# Side-chain substitutions in a minibinder against a Paenibacillus thioredoxin

The starting design is a 76-residue minibinder that rests a helix and a strand against the thiol reductase thioredoxin of Paenibacillus, mostly on the target's loops.

Target sequence: MQELTEQQALELASQSGEAAAIYIYTPLCGTCRMGRRMLETALPLLPDHMTYALNINFAPRFVQAYEITSVPCLIVFEAWRVKSPRMLYRMESVQRILEHIRSVIV

Starting design: NDPQQKVDIDIPKGLSEAETLEVMEKFVKAGQKVVDKHPVSMFLRSLEGKVRIYFRNAELTPEQVKALMEKYLAEQ

The two are predicted to dock like this:
Amino acid sequence: MQELTEQQALELASQSGEAAAIYIYTPLCGTCRMGRRMLETALPLLPDHMTYALNINFAPRFVQAYEITSVPCLIVFEAWRVKSPRMLYRMESVQRILEHIRSVIV
Amino acid sequence: NDPQQKVDIDIPKGLSEAETLEVMEKFVKAGQKVVDKHPVSMFLRSLEGKVRIYFRNAELTPEQVKALMEKYLAEQ
Repeated sequence: MQELTEQQALELASQSGEAAAIYIYTPLCGTCRMGRRMLETALPLLPDHMTYALNINFAPRFVQAYEITSVPCLIVFEAWRVKSPRMLYRMESVQRILEHIRSVIV
Repeated sequence: NDPQQKVDIDIPKGLSEAETLEVMEKFVKAGQKVVDKHPVSMFLRSLEGKVRIYFRNAELTPEQVKALMEKYLAEQ
């Protein structure tokens, strides 16, 4: 799962054309490590090159722009960026993660 | 489970983007020492003149988290 800089995350979030998912996390949190493992289990069941990671500690502008309130957070963007992005804060299962990401795949 | 709390640590105002990155790297390193030794989770946000620490722990107060962070920042 590719790590983004803040600038790359801002560009990905604003660019239309393809659906995207960003896993927002901190290395200073055990639940973020658990959520990351669940997400990595889901990756083979998803299209290549759509799911990314962002370290929140180096992303203050992204946090402000998208009003991220907690970590871990899985934010998803539809291809044309017409609808507002949707956040998932509770990584309860691989199935819930798949449902969240698949909600933006056409 | 634990409610999210916050505490601020002052830093110089007017830092460049590169200087802010350096400060945040030091804060993340200090935060790593805190979470290695205490049952706390945290994330950080750079703001003008301060770093805000968001954390969850039922046993530590904001004052204790600040003191731990300042200790580990000073050790760098």

On the binder's first helix, Leu21, Met24, Glu25 and Val28 gather around target Phe58, Gln32 and Val35 meet target Leu28, and Glu17 forms a salt bridge with target Arg61. The binder's second strand, from Ser41 to Leu44, combines backbone hydrogen bonds with side-chain packing. Binder Gln4 hydrogen-bonds to the backbone of target Thr69, and binder Arg56 to target Ser70.

All structures and binding outcomes here are computed, and none has been checked by experiment. Each round makes its substitutions in the best design so far.

## Round 1: Met24→Tyr and Ser46→Lys

Binder Met24 lies against target Phe58, while Ser46, on the second strand, grazes target Pro60. The predicted outcome of the pair is a large loss of binding. The variant has no reliable placement on the target, so neither substitution can be singled out, and both are dropped.

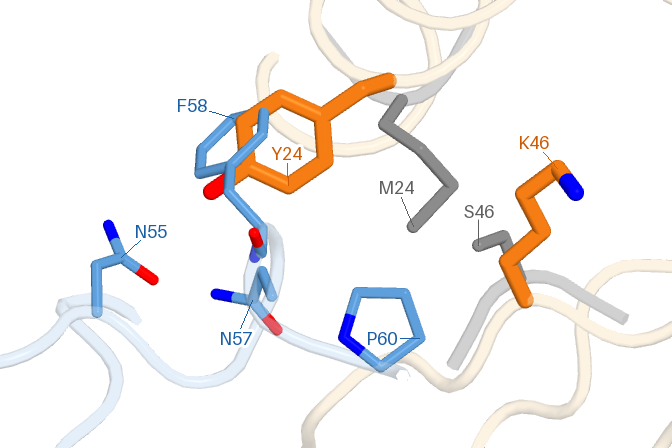
Met24→Tyr and Ser46→Lys, overlaid on the earlier pose near target Phe58 and Pro60, with old side chains gray, new ones orange and target residues blue. The close-ups each come from a single predicted structure, whose polar contacts are dashed; the discussion ignores those that don't recur across predictions.

## Round 2: Glu25→Pro

Binder Glu25 also touches target Phe58. The variant's predicted binding parallels that of the starting design, which stays in place. Pro25 still meets the ring, although binder Leu21 no longer does. Proline usually strains a helix, but no net cost shows here.

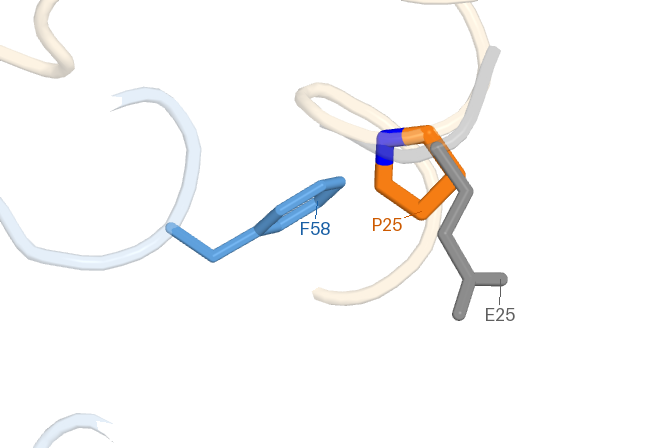
Glu25→Pro beside target Phe58.

## Round 3: Met42→Trp

Binder Met42 makes backbone hydrogen bonds with target Thr26 and Leu28 and nestles against the latter. With tryptophan here, modelled binding suffers badly, and methionine stays. No convincing complex forms, perhaps because the rigid indole cannot fit where a flexible chain lets the backbones approach.

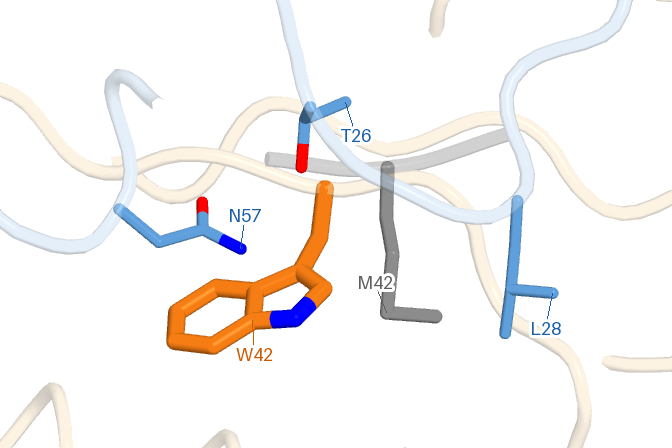
Met42→Trp with target Thr26, Leu28 and Asn57.

## Round 4: Val35→Leu

Val35, on the binder's helix, contacts target Leu28. In the leucine variant, the predicted interaction is greatly weakened, so valine is retained. The bound arrangement becomes uncertain, which suggests little room for a longer side chain.

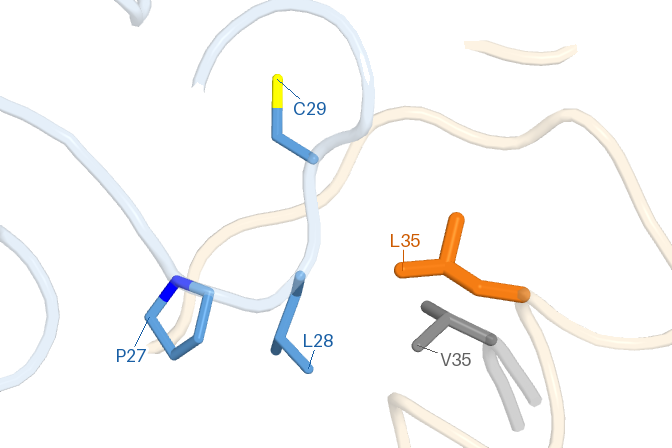
Val35→Leu near target Pro27, Leu28 and Cys29.

## Round 5: Ser46→Pro

Binder Ser46 makes only glancing contact with target Pro60. Applied to the starting design, proline strongly favors predicted binding and is carried forward. Pro46 now sits against target Pro60. Its nonpolar ring probably suits that surface better than a hydroxyl, and may also steady the binder's backbone.

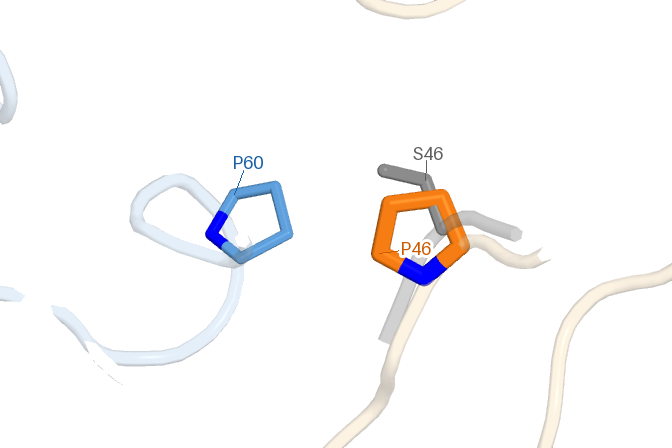
Ser46→Pro beside target Pro60.

## Round 6: Phe43→Val

Binder Phe43 fits among target Thr26, Ile56, Ser70 and Val71. The computed result is a large loss of binding, and the substitution is discarded. Of those partners, Val43 reaches only Ile56, and binder Gln4 and Arg56 lose their hydrogen bonds to the target. Binder Met24 picks up target Asn57 and binder Leu44 picks up target Leu28, but these apparently cannot offset an underfilled pocket.

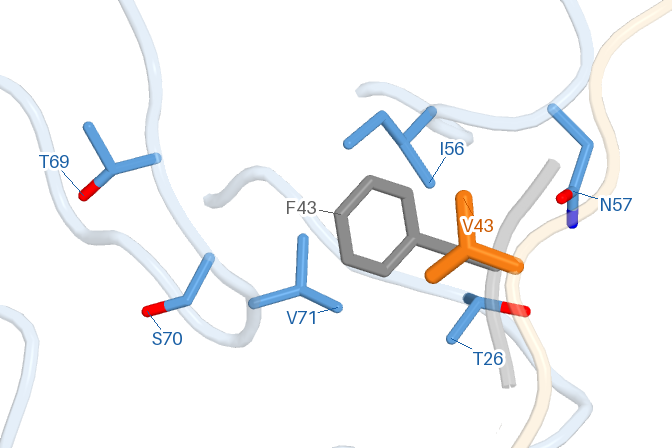
Phe43→Val among target Thr26, Ile56, Ser70 and Val71.

## Round 7: Val40→Tyr and Arg45→His

Val40, in a binder loop, brushes target Leu28, and Arg45, on the strand, skims target Val63 and Gln64. In predicted binding, the variant falls far below the best design so far and is set aside. With no dependable model of the complex, the cause could lie in either substitution or both.

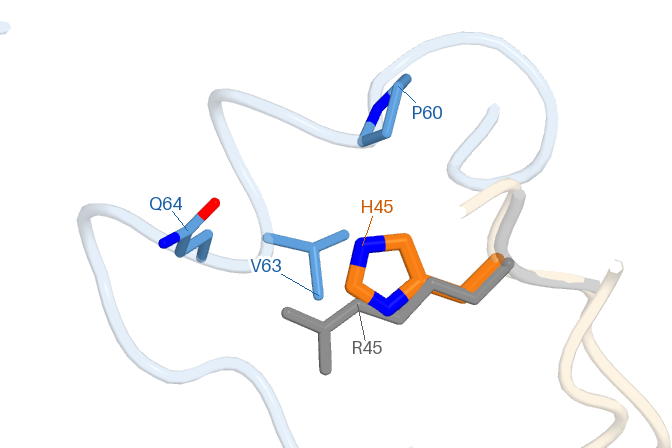
Arg45→His near target Pro60, Val63 and Gln64.

## Round 8: Asn57→Ser

The binder's Asn57 lies in a loop and has no lasting contact with the target. With serine, predicted binding improves, and the substitution is kept. Ser57 makes no steady contact either, so the interface does not explain the gain.

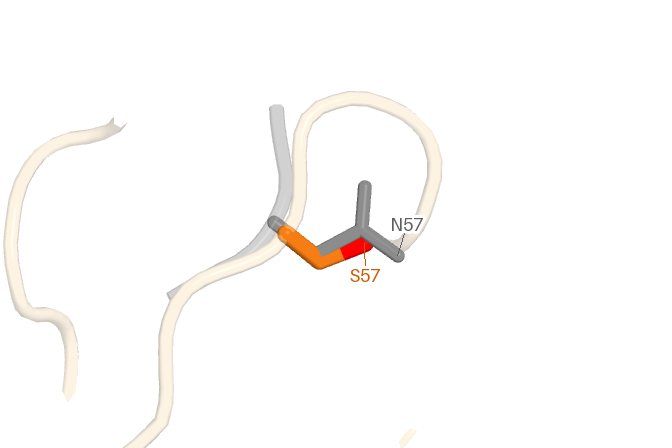
Asn57→Ser in the binder, with no target residue near enough to draw.

## Round 9: Glu25→Val and Gly31→Trp

On the binder's helix, Glu25 leans on target Phe58 and Gly31 just reaches target Leu28. In this variant, the modelled interaction is severely weakened, and neither substitution is kept. No trustworthy pose emerges. Crowding from tryptophan in a glycine's space is plausible, but its effect cannot be separated from the valine's.

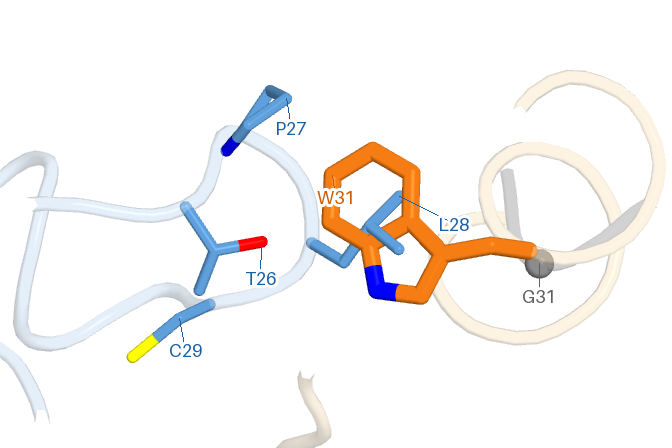
Gly31→Trp, overlaid on the earlier pose near target Thr26, Pro27, Leu28 and Cys29.

## Round 10: Gly31→Ser and Arg45→Lys

Binder Gly31 lightly touches target Leu28, as binder Arg45 does target Val63 and Gln64. Together, the substitutions strongly disfavor predicted binding and are dropped. The variant cannot be placed with confidence. Even serine may be too large at position 31, or lysine may replace arginine poorly.

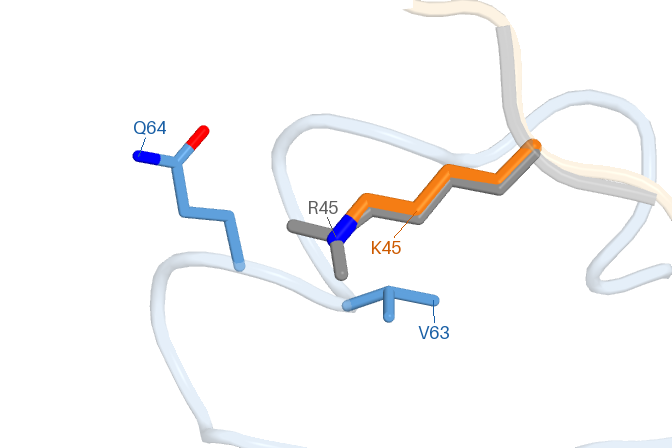
Arg45→Lys near target Val63 and Gln64.

## Round 11: Phe43→Leu

The ring of binder Phe43 spans target Thr26, Ile56, Ser70 and Val71. The expected outcome of leucine is a large loss of binding, so phenylalanine remains. Like valine, Leu43 keeps only target Ile56. Binder Gln4 again loses its hydrogen bond, while binder Leu44 gains target Leu28. Hydrophobicity alone seems insufficient without the reach of an aromatic ring.

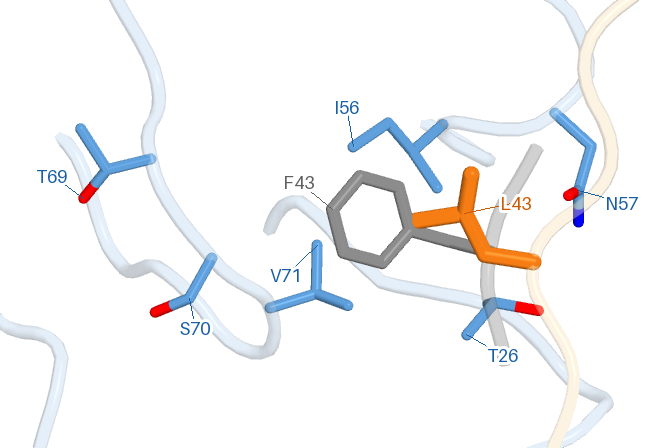
Phe43→Leu among target Thr26, Ile56, Ser70 and Val71.

## Round 12: Glu17→Trp and Ser41→Trp

In the best design so far, binder Glu17 only grazes target Arg61, and binder Ser41 rests on target Cys29. The variant underperforms that design in predicted binding and is not kept.

Trp17 meets target Pro60, while Trp41 touches target Cys29 and Val71 and hydrogen-bonds to the latter's backbone. Binder Leu44 also gains target Leu28. These added contacts do not explain the decline, though removing a negative charge near target Arg61 may contribute.

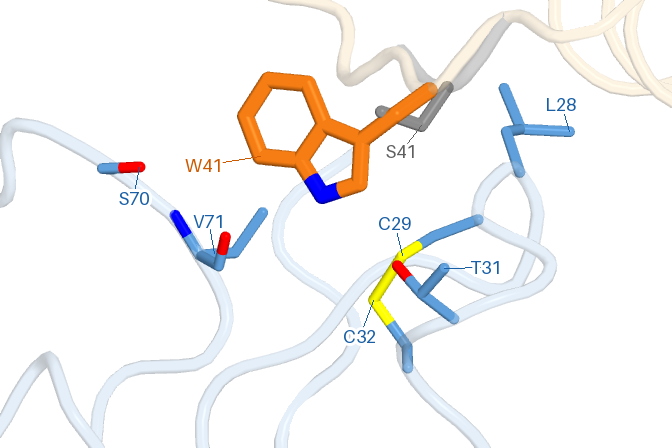
Ser41→Trp near target Cys29, Cys32 and Val71.

## Round 13: Arg45→Glu

Binder Arg45 sits at the fringe of target Val63 and Gln64. With its charge reversed, computed binding suffers, and arginine stays. Glu45 holds no steady contact with the target, so arginine's length, its charge or both may be useful here.

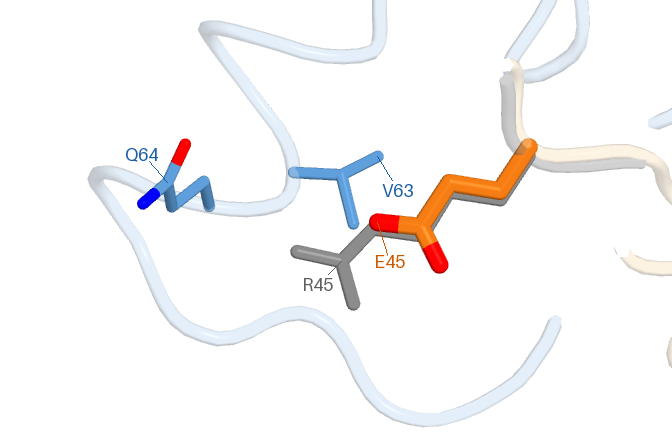
Arg45→Glu near target Val63 and Gln64.

## Round 14: Leu21→Arg and Phe43→Trp

Binder Leu21 flanks target Phe58, and binder Phe43 occupies the pocket of target Thr26, Ile56, Ser70 and Val71. In this variant, the predicted interaction is strengthened, and both substitutions are carried forward.

Arg21 still lies against target Phe58, while Trp43 keeps the phenylalanine's partners and extends to target Val63. A better-filled pocket would fit the losses with valine and leucine, but neither substitution is tested alone, so the gain belongs to the pair.

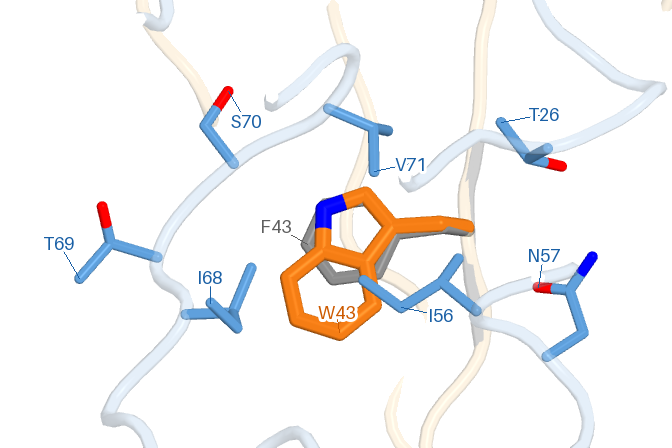
Phe43→Trp among target Thr26, Ile56, Ser70 and Val71.

## Round 15: Arg21→Tyr

Binder Arg21 contacts target Phe58. Applied to the best design so far, tyrosine is predicted to be roughly binding-neutral, and arginine is retained. Tyr21 touches the same ring, suggesting that either side chain offers adequate packing surface.

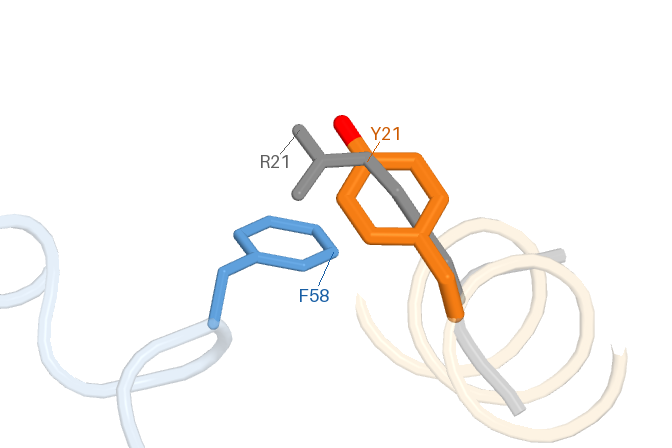
Arg21→Tyr beside target Phe58.

## Round 16: Val28→Leu

Binder Val28 sits against target Asn57 and Phe58. The modelled outcome is no real change in binding, so valine stays. The leucine keeps both partners and adds the target's Leu28, but binder Leu44 loses its packing against target Asn57. The two effects may cancel.

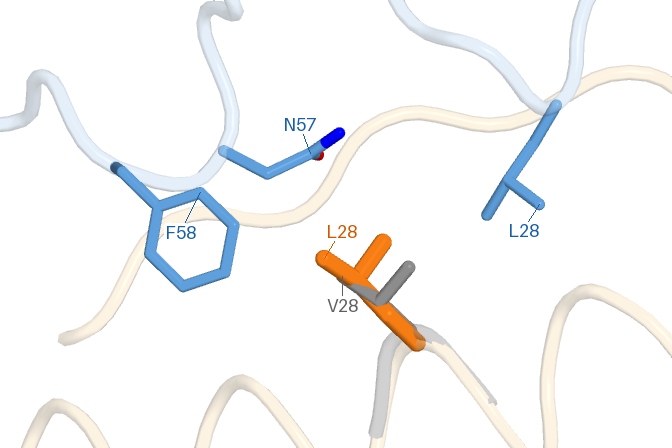
Binder Val28→Leu with target Leu28, Asn57 and Phe58.

## Round 17: Met24→Phe

Binder Met24 lies alongside target Phe58. The variant's predicted binding trails that of the best design so far, and methionine is kept. Phe24 touches target Asn57 and Phe58, but binder Glu25 loses the latter, and binder Val28 and Leu44 lose their packing against the former. Although binder Leu44 gains target Leu28, the rigid ring seems to unsettle its neighbors.

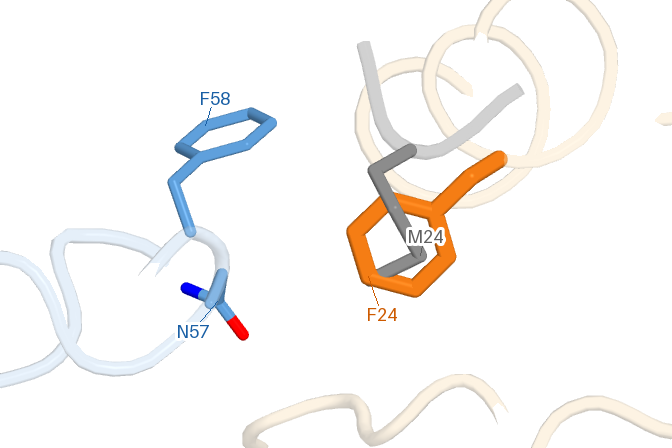
Met24→Phe beside target Asn57 and Phe58.

## The final design

The best design overall comes from round 14 and carries Leu21→Arg, Phe43→Trp, Ser46→Pro and Asn57→Ser. Its predicted binding is far better than the starting design's, and its interface is modelled with confidence.

Final design: NDPQQKVDIDIPKGLSEAETREVMEKFVKAGQKVVDKHPVSMWLRPLEGKVRIYFRSAELTPEQVKALMEKYLAEQ

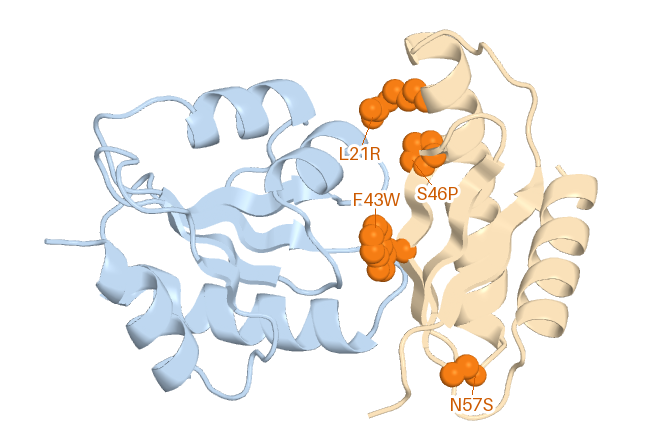
The final complex, with the target pale blue, the binder pale orange and side chains that differ from the start as orange spheres.

## What this target wants from a binder

The predictions favor a strand that hydrogen-bonds to the target through the backbone of binder positions 42 and 44, with a large aromatic at 43 reaching target Thr26, Ile56, Ser70 and Val71. They also favor arginine at 45, beside target Val63, and proline at 46 against target Pro60, the clearest single gain. Serine at binder position 57 helps for reasons the contacts do not reveal.

Around target Phe58, the binder's helix tolerates some variety: arginine or tyrosine at 21, glutamate or proline at 25, and valine or leucine at 28. Flexible methionine is preferred to an aromatic at 24, and the final model retains the salt bridge from binder Glu17 to target Arg61.

The predictions argue against smaller aliphatic residues at binder position 43, glutamate at 45, and extra bulk near target Leu28, where binder Val35 and Met42 fare far better than the larger replacements tried. Binder Gly31 is safest left alone, though it is only ever changed alongside another residue.